The target is an RNase A-like domain-containing protein from Pandoraea pulmonicola.

Target sequence: MSEEDLANRLATSNVSSASTFADRATAETAVSAAVNSNKPAIQSYLSGKSSGYLAIEYTSPTPVGTSLNRGATSATSVNNVRVVITKDPTMSTSYRIVTGYPYQ

Starting nanobody, numbered sequentially along the chain: QVQLVESGGGLVQAGGSLRLSCAASGSTSSIDLMGWYRQAPGKERELVAAIIFDGGNTYYADSVKGRFTISRDNAKNTVYLQMNSLKPEDTAVYYCAALLRGTTTEYWGQGTQVTVSS

Here is the predicted structure of the unmutated complex.
């Protein structure tokens, strides 16, 4: 996704920033790393009484995508990944990934 | 510092439709996603649908795919859940939930009752 596409998202919505992974393979690797880096937090969430989302975060040693902040003149490379999960007893893992995205 | 207000719940016959609304106010420019959870009596709260504000991708639970549609007003922080072909098993309290960038705390509405009679 181009910097122009990110700027169009900011122009048509009220989000504070727009971001995209570099490609699907990078996204899959980043999401997997976020899950693997947060297994104790995920286990605690699954065994607890929480009824909503869990957000887990991971900082990649290499850039995973780009982000354009509202008011910025250009997009920047970013290394941070957020993954949102929810409990799902129908899955063998007992959770399902709702979304993953890079951020500054 | 986000407040969520749901509306649109009610009693409806099986096969009918309802549209839920969730209006967000406050520090809304930081919202990453909004969605709908539901909780039936004696059951755990489950995610029904969600919309990611950056890019507009959607998520649906398998039990509602093809029947429910989540959408967002492009310029506003109002999210809608169109519920079609309603079944008695859809009876629950529906909660709007939001996740803000940079926080681990979820924001919740007070809930709206949806009752589907057979």
């Amino acid at each position: 996704m181009s910097e122009e596409d990110l700027a169009n998202r900011l122009a048509t919505s009220n989000v504070s920033s727009a971001s995209t992974f570099a490609d699907r393979a990078t996204a899959e690797t980043a999401v997997s790393a976020a899950v693997n880096s947060n297994k104790p937090a995920i286990q605690s969430y699954l065994s607890g009484k929480s009824s909503g989302y869990l957000a887990i975060e991971y900082t990649s040693p290499t850039p995973v995508g780009t982000s354009l902040n509202r008011g910025a003149t250009s997009a920047t490379s970013v290394n941070n990944v957020r993954v949102v999960i929810t409990k799902d007893p129908t899955m063998s893992t007992s959770y399902r990934i709702v979304t993953g995205y890079p951020y500054q | 510092q986000v407040q969520l207000v749901e509306s649109g719940g009610g009693l409806v016959q099986a096969g009918g439709s309802l549209r839920l609304s969730c209006a967000a106010s406050g520090s809304t420019s930081s919202i990453d996603l909004m969605g709908w959870y539901r909780q039936a009596p004696g059951k755990e709260r489950e995610l029904v649908a969600a919309i990611i504000f950056d890019g507009g991708n959607t998520y649906y639970a398998d039990s509602v795919k093809g029947r429910f549609t989540i959408s967002r007003d492009n310029a506003k922080n109002t999210v809608y859940l169109q519920m079609n072909s309603l079944k008695p098993e859809d009876t629950a309290v529906y909660y709007c939930a939001a996740l803000l960038r940079g926080t681990t705390t979820e924001y919740w509405g007070q809930g709206t009752q949806v009752t589907v009679s057979s």

None of these binders was made or assayed, so every structure and outcome is a computed prediction.

## Mutant 1: G55L+Y59F

Both changes lay in the binder's CDR2, where Gly55 grazed target Arg9 and Tyr59 packed against target Arg96 and Val98. The mutant ranked about level with the starting design, which remained the current lead. Leu55 rested on target Tyr101, and Phe59 kept the tyrosine's packing, suggesting that the lost hydroxyl had contributed little.

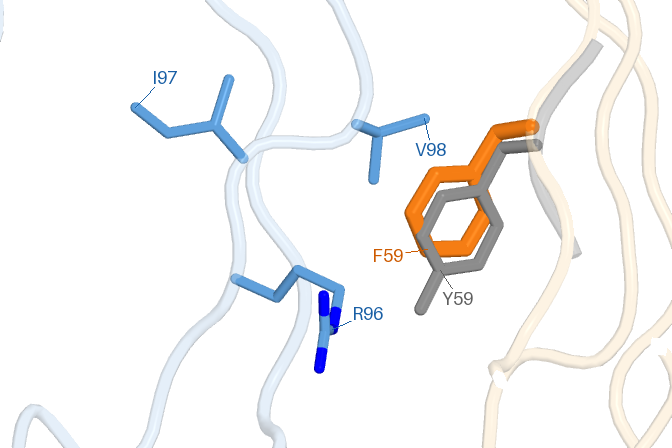
Y59F beside target Arg96, Ile97 and Val98, with the old side chain in gray, the new one in orange and target residues in blue. Dashes in these pictures mark polar contacts in a single prediction; the text follows the consensus of the predictions, so the two can differ.

## Mutant 2: Y59F+R101K

Y59F, again at the contact with target Arg96 and Val98, was paired with a change at CDR3 Arg101, which lightly touched target Ser16, Ser17, Arg82 and Tyr101. This mutant ranked higher and became the current lead.

Phe59 packed as before, while Lys101 hydrogen-bonded to the backbone and side chain of target Ser17. Those bonds may explain the gain, though neither change was tried alone.

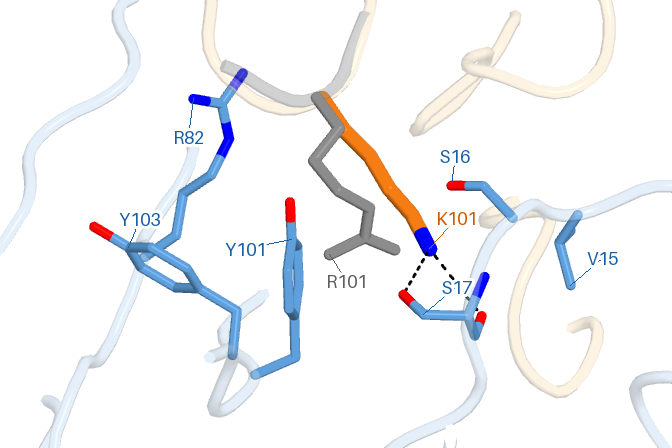
R101K near target Ser16, Ser17, Arg82 and Tyr101.

## Mutant 3: S29F+G55A+F59G+L100W

In the lead, CDR1 Ser29 shared a backbone hydrogen bond with target Ser16, and CDR3 Leu100 bonded through its backbone to target Arg82. In CDR2, Gly55 brushed target Arg9 and Phe59 lay against target Arg96 and Val98. The combination ranked far lower.

The binder shifted, leaving Phe29 and Trp100 without stable contacts and Gly59 scarcely reaching target Val98. Ala55 met target Tyr101, but binder Asp54 traded its salt bridge with target Arg9 for bonds to Ser16. The new contacts apparently could not compensate for those lost.

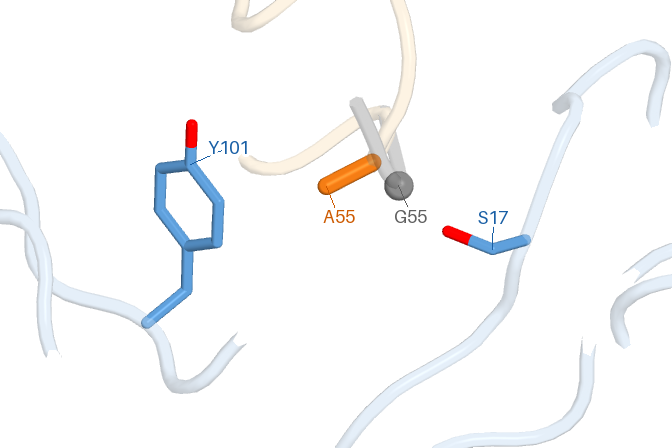
G55A near target Ser17 and Tyr101, with the old binder laid onto the new pose.

## Mutant 4: A97W

Ala97, at the base of CDR3, made only glancing contact with target Tyr53. Tryptophan here ranked far lower, and no reliable binding arrangement emerged. The indole was probably too large for the space beside that tyrosine: a faint contact need not mean there is room to fill.

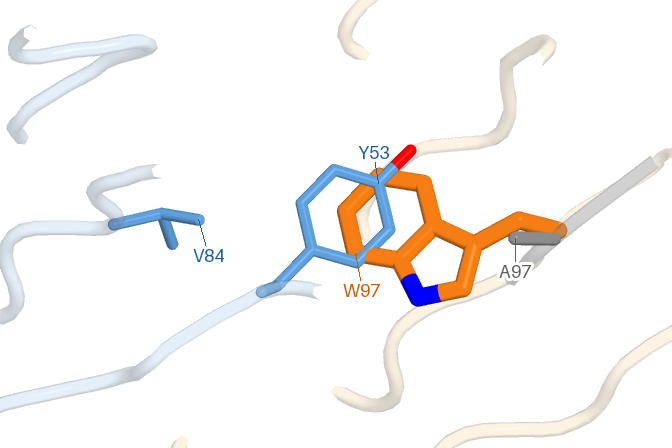
A97W near target Tyr53 and Val84, with the mutant laid onto the lead's pose.

## Mutant 5: S30T

CDR1 Ser30 had no persistent contact with the target. Adding a methyl group left the ranking essentially unchanged, and the lead was kept. Thr30 just reached target Ser16, and binder Ala97 settled against target Tyr53, but neither contact seemed to matter much.

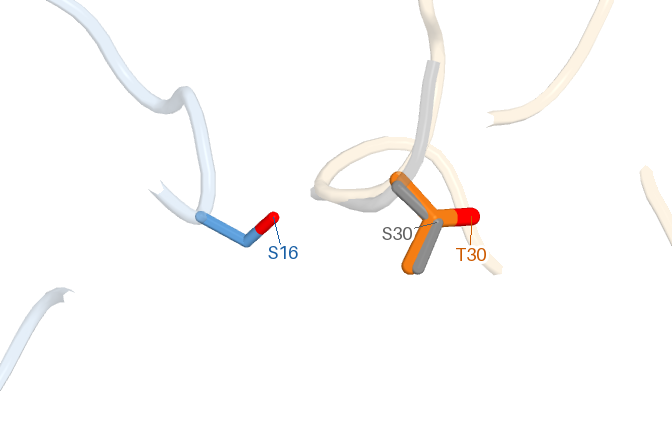
S30T beside target Ser16.

## Mutant 6: T28L+M34I+F53I+E106L

The binder's Thr28 and Met34 in CDR1 and Phe53 in CDR2 lightly touched target Asn14, Tyr53 and Val15, respectively. CDR3 Glu106 packed against target Gly52 and Tyr53 and hydrogen-bonded to the latter's backbone. The mutant ranked much lower, with no dependable model of the complex.

Leucine cannot supply the side-chain hydrogen bond at position 106, which is one plausible cause. The other changes could also have disturbed the binder's loops.

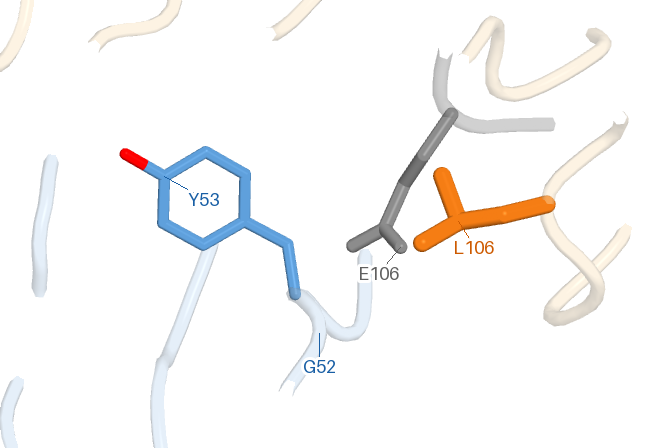
E106L beside target Gly52 and Tyr53.

## Mutant 7: D32L+D54E+G55H+K101S

CDR1 Asp32 formed a salt bridge with target Arg82 and both bonded to and packed against target Tyr101. CDR2 Asp54 paired with target Arg9, lay against Ala18 and hydrogen-bonded to Ser19. Binder Gly55 skimmed target Arg9, and binder Lys101 bonded to target Ser17. Changing all four gave a far lower ranking.

Leu32 merely packed on target Arg82, whose salt bridge passed to Glu54. Both Glu54 and His55 lay against target Tyr101, Ser101 lost touch with the target, and the CDR3 backbone bonds to target Arg82 disappeared. Dismantling this polar network was the likely cost; keeping a negative charge at 54 did not preserve its partners.

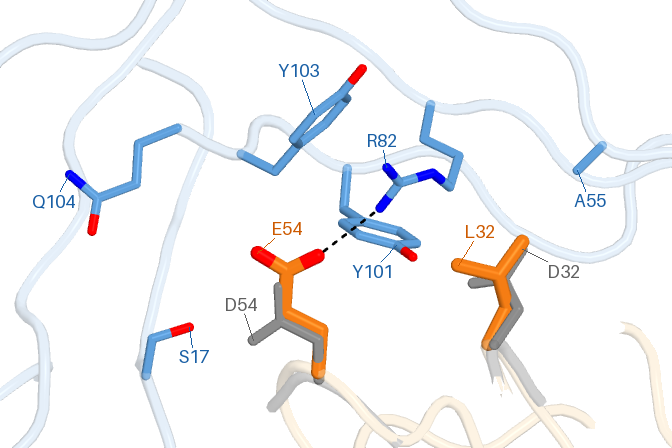
D54E and D32L near target Ser17, Arg82 and Tyr101, with the old binder laid onto the new pose.

## Mutant 8: E106N

This change shortened and neutralized CDR3 Glu106, which lay against target Gly52 and Tyr53 and bonded to the Tyr53 backbone. It ranked higher and was carried forward as the current lead.

Asn106 preserved those contacts. Binder Ala97 gained packing and a backbone hydrogen bond with target Tyr53, and binder Leu99 packed against the same ring, as it had in the starting design. A compact, neutral amide may have let CDR3 sit closer while still satisfying the target's backbone.

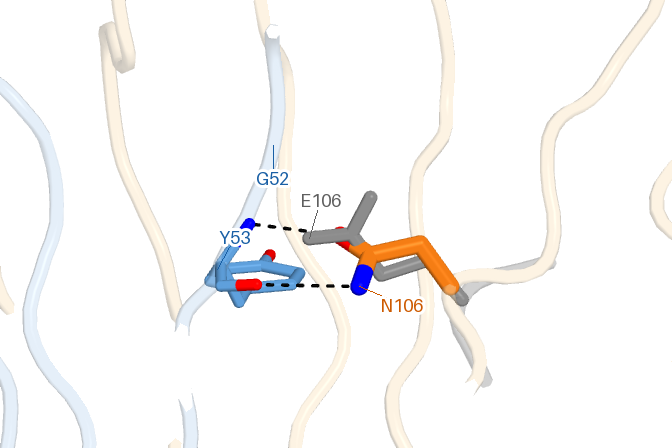
E106N beside target Gly52 and Tyr53.

## Mutant 9: N106D

Binder Asn106, at the same contact with target Gly52 and Tyr53, was exchanged for its charged counterpart. Aspartate ranked lower, so asparagine stayed.

The contacts were unchanged and do not explain the drop. Since both acidic residues trailed asparagine, a reasonable inference is that shielding a negative charge from water here carried a cost that no salt bridge repaid.

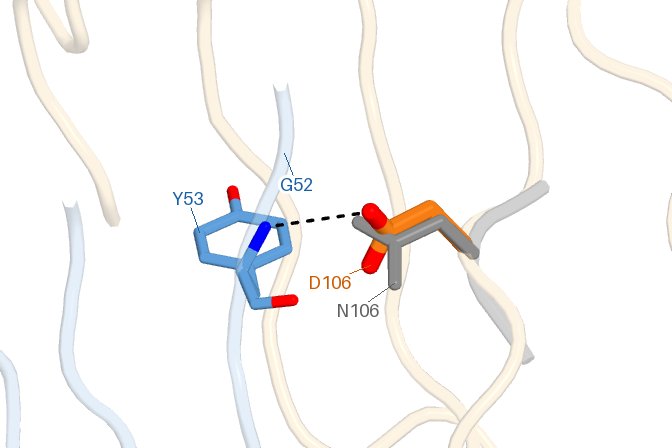
N106D next to target Gly52 and Tyr53.

## Mutant 10: I52L+F59N+K101R+T103S

In CDR2, Ile52 packed on target Thr99, and Phe59 on target Arg96 and Val98. In CDR3, Lys101 bonded to target Ser17 and the Thr103 backbone to target Arg82. The mutant ranked higher, and all four changes entered the current lead.

Leu52 now packed on target Tyr101. Asn59 stayed against target Val98 and added hydrogen bonds to Arg96 and the Ile97 backbone, an exposed polar surface well suited to an amide. The restored binder Arg101 bonded to target Ser16 and Ser17, while Ser103 kept the backbone bond to target Arg82.

Binder Leu47 also gained a backbone bond to target Arg96, although binder Asp62 lost its salt bridge there and binder Ser29 its bond to target Ser16. The new bonds may have outweighed the losses, but no single change can be credited.

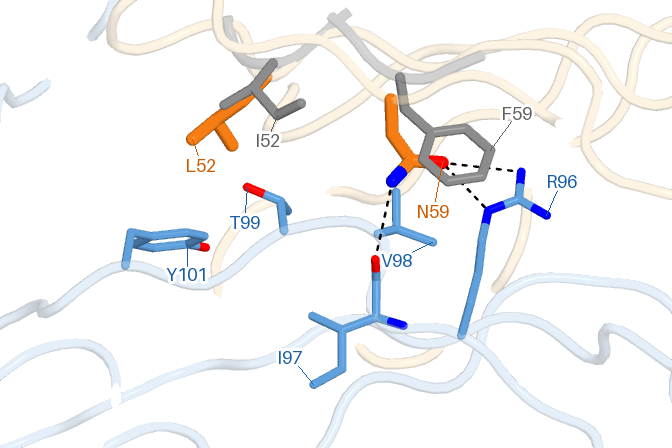
F59N and I52L near target Arg96, Ile97, Val98, Thr99 and Tyr101.

## Mutant 11: G102N+T104Y

These CDR3 positions sat at the fringe of the interface, Gly102 grazing target Arg82 and Thr104 grazing target Ala55. The ranking hardly moved, and neither change was adopted.

Asn102 remained marginal, Tyr104 hydrogen-bonded to target Glu57, and binder Asn59 added a bond to the target's Val98 backbone. Exposed hydrogen bonds compete with water, which may be why these brought no clear benefit.

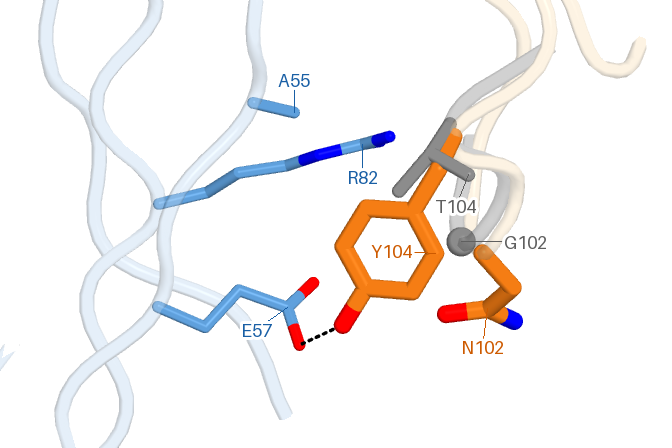
T104Y and G102N near target Ala55, Glu57 and Arg82.

## Mutant 12: G55I+T104W

Hydrophobic side chains replaced CDR2 Gly55 and CDR3 Thr104, which had only slight contact with target Arg9 and Ala55, respectively. The pair ranked lower than the lead.

Ile55 packed on target Arg9 and Trp104 on target Ala55 and Arg82, but framework Asn74 lost its contact with target Ser13. Extra bulk at these edges may have nudged the binder out of its preferred fit.

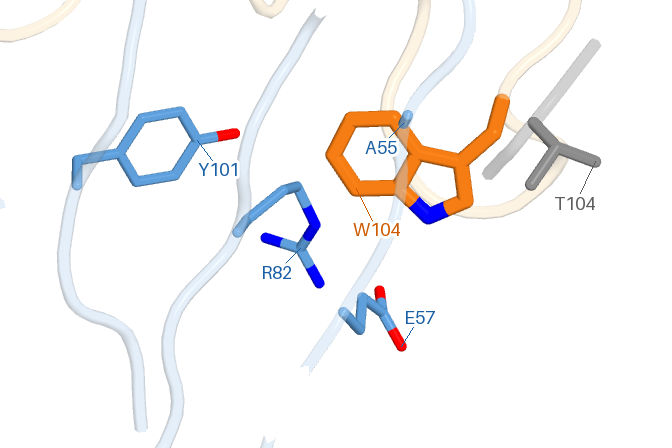
T104W near target Ala55, Glu57, Arg82 and Tyr101.

## Mutant 13: L52Q+G55F

Within CDR2, Leu52 rested on target Tyr101 and Gly55 just reached target Arg9. A lower ranking followed these changes.

Gln52 packed on target Thr99 instead, Phe55 on target Met1 and Arg9, and binder Phe53 on target Val15. Meanwhile, binder Asn74 left target Ser13 and binder Arg101 lost its bond to target Ser16. Either the polar residue at 52 or the ring at 55 could have been responsible.

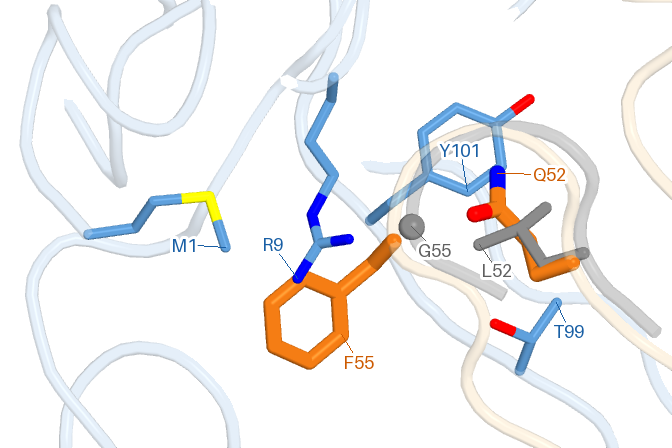
G55F and L52Q near target Met1, Arg9, Thr99 and Tyr101.

## Mutant 14: A50I+L99W

CDR2 Ala50 lightly touched target Tyr53 and Val98, while CDR3 Leu99 packed against target Tyr53 and Val84. Enlarging both ranked far lower and left the binder's placement uncertain. As with A97W, crowding around target Tyr53 was a likely cause.

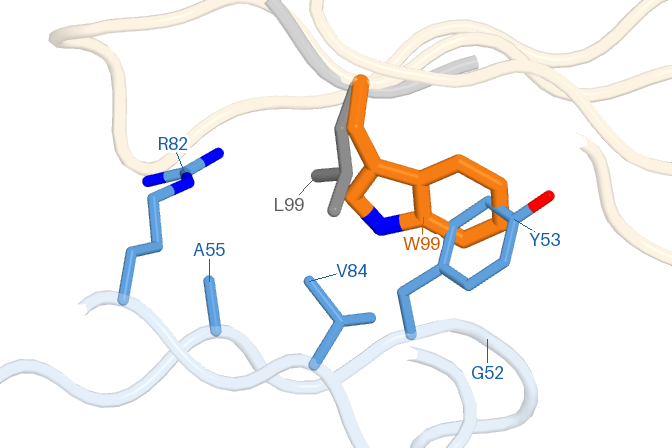
L99W near target Tyr53 and Val84, with the mutant laid onto the lead's pose.

## Mutant 15: R101Y+N106K

In CDR3, Arg101 bonded to target Ser16 and Ser17, and Asn106 contacted target Gly52 and Tyr53. This mutant fell far lower in the ranking, and its complex could not be modelled with confidence.

A rigid ring might not reproduce the bonds of a flexible basic side chain at 101, and lysine would bring both length and charge to 106. Their separate effects are unknown.

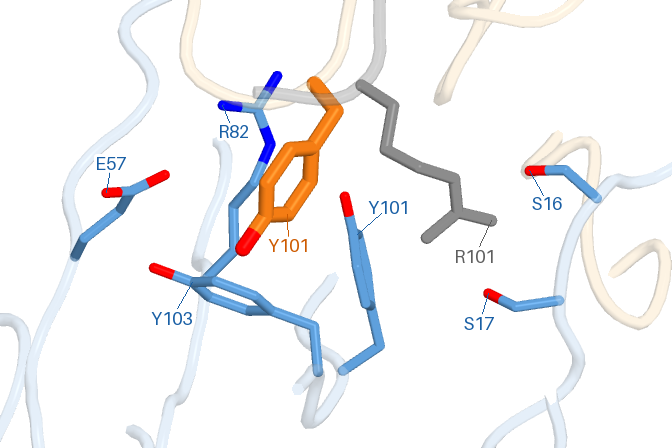
R101Y near target Ser16, Ser17 and Arg82, with the mutant laid onto the lead's pose.

## Mutant 16: S29K+G55E

CDR1 Ser29 now only brushed target Ser16, as CDR2 Gly55 did target Arg9. With charged residues at both positions, the mutant ranked lower.

Lys29 remained peripheral, and Glu55 packed against target Arg9 without forming a salt bridge. Binder Asn74 again lost target Ser13, as it had with Ile55 and Phe55. This hinted that a side chain at 55 disturbed this lead's fit, although leucine had been tolerated in the starting design.

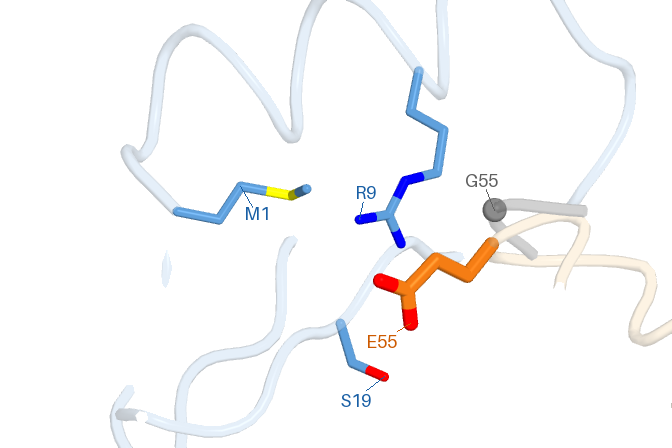
G55E near target Met1, Arg9 and Ser19.

## Mutant 17: D32W+G35V+D54T+N106I

CDR1 Asp32 engaged target Arg82 and Tyr101, and CDR2 Asp54 engaged target Arg9, Ala18 and Ser19. The backbone of CDR1 Gly35 bonded to target Tyr53, which CDR3 Asn106 also held. The mutant ranked far lower and yielded no trustworthy complex.

Removing both aspartates and the amide at 106, while adding bulk near target Tyr53, probably undermined several anchors at once.

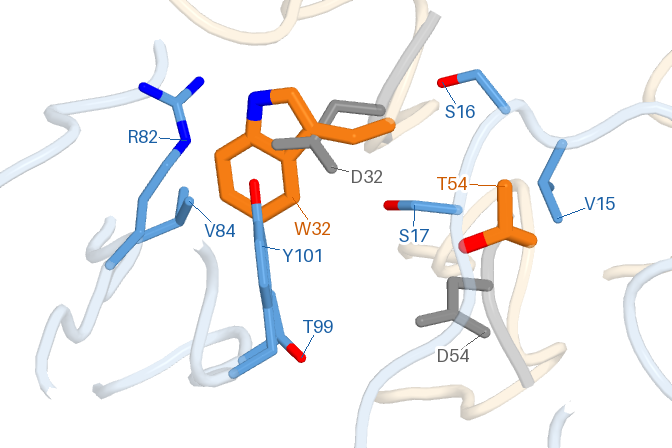
D32W and D54T near target Ser17, Arg82 and Tyr101, with the mutant laid onto the lead's pose.

## What the predictions favor

Mutant 10 was the best design overall. It ranked far higher than the start, had a confidently predicted interface, and carried I52L+Y59N+T103S+E106N, with position 101 back to arginine.

Final sequence: QVQLVESGGGLVQAGGSLRLSCAASGSTSSIDLMGWYRQAPGKERELVAAILFDGGNTNYADSVKGRFTISRDNAKNTVYLQMNSLKPEDTAVYYCAALLRGSTTNYWGQGTQVTVSS

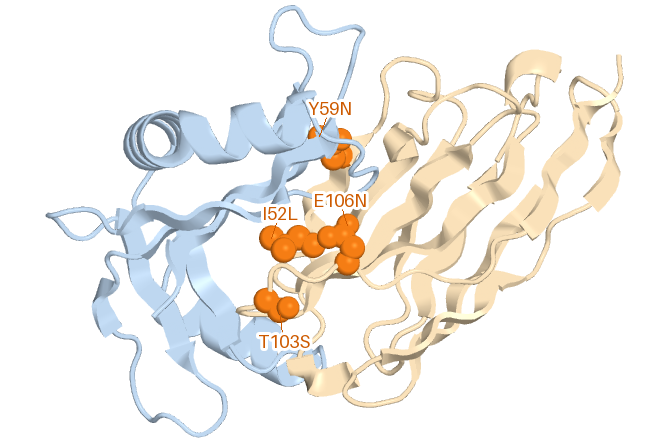
The final complex, with the target in pale blue, the binder in pale orange and side chains that differ from the start as orange spheres.

The predictions favor a close fit around target Tyr53 and its neighbors Gly52, Val84 and Val98. Binder Leu33, Tyr37, Leu47, Leu99 and Trp108 supplied the packing, with small residues at 35, 50 and 97. At binder position 106, neutral asparagine was preferred over either acid, the only gain traced to a single change.

Around that core, the models favor binder Asp32 and Asp54 opposite target Arg82 and Arg9, with the backbone of binder residues 100 and 103 also holding Arg82. The best design further placed an aliphatic residue at 52 against target Tyr101, an amide at 59 along target Arg96 to Val98, and a long basic side chain at 101 beside target Ser16 and Ser17. Support for these choices came only from combined changes.

The predictions argue against added bulk near target Tyr53, charge at binder position 106 and replacement of the two aspartates. Binder Gly55 is also best left alone, since larger residues there made new contacts but never appeared in a mutant that ranked higher.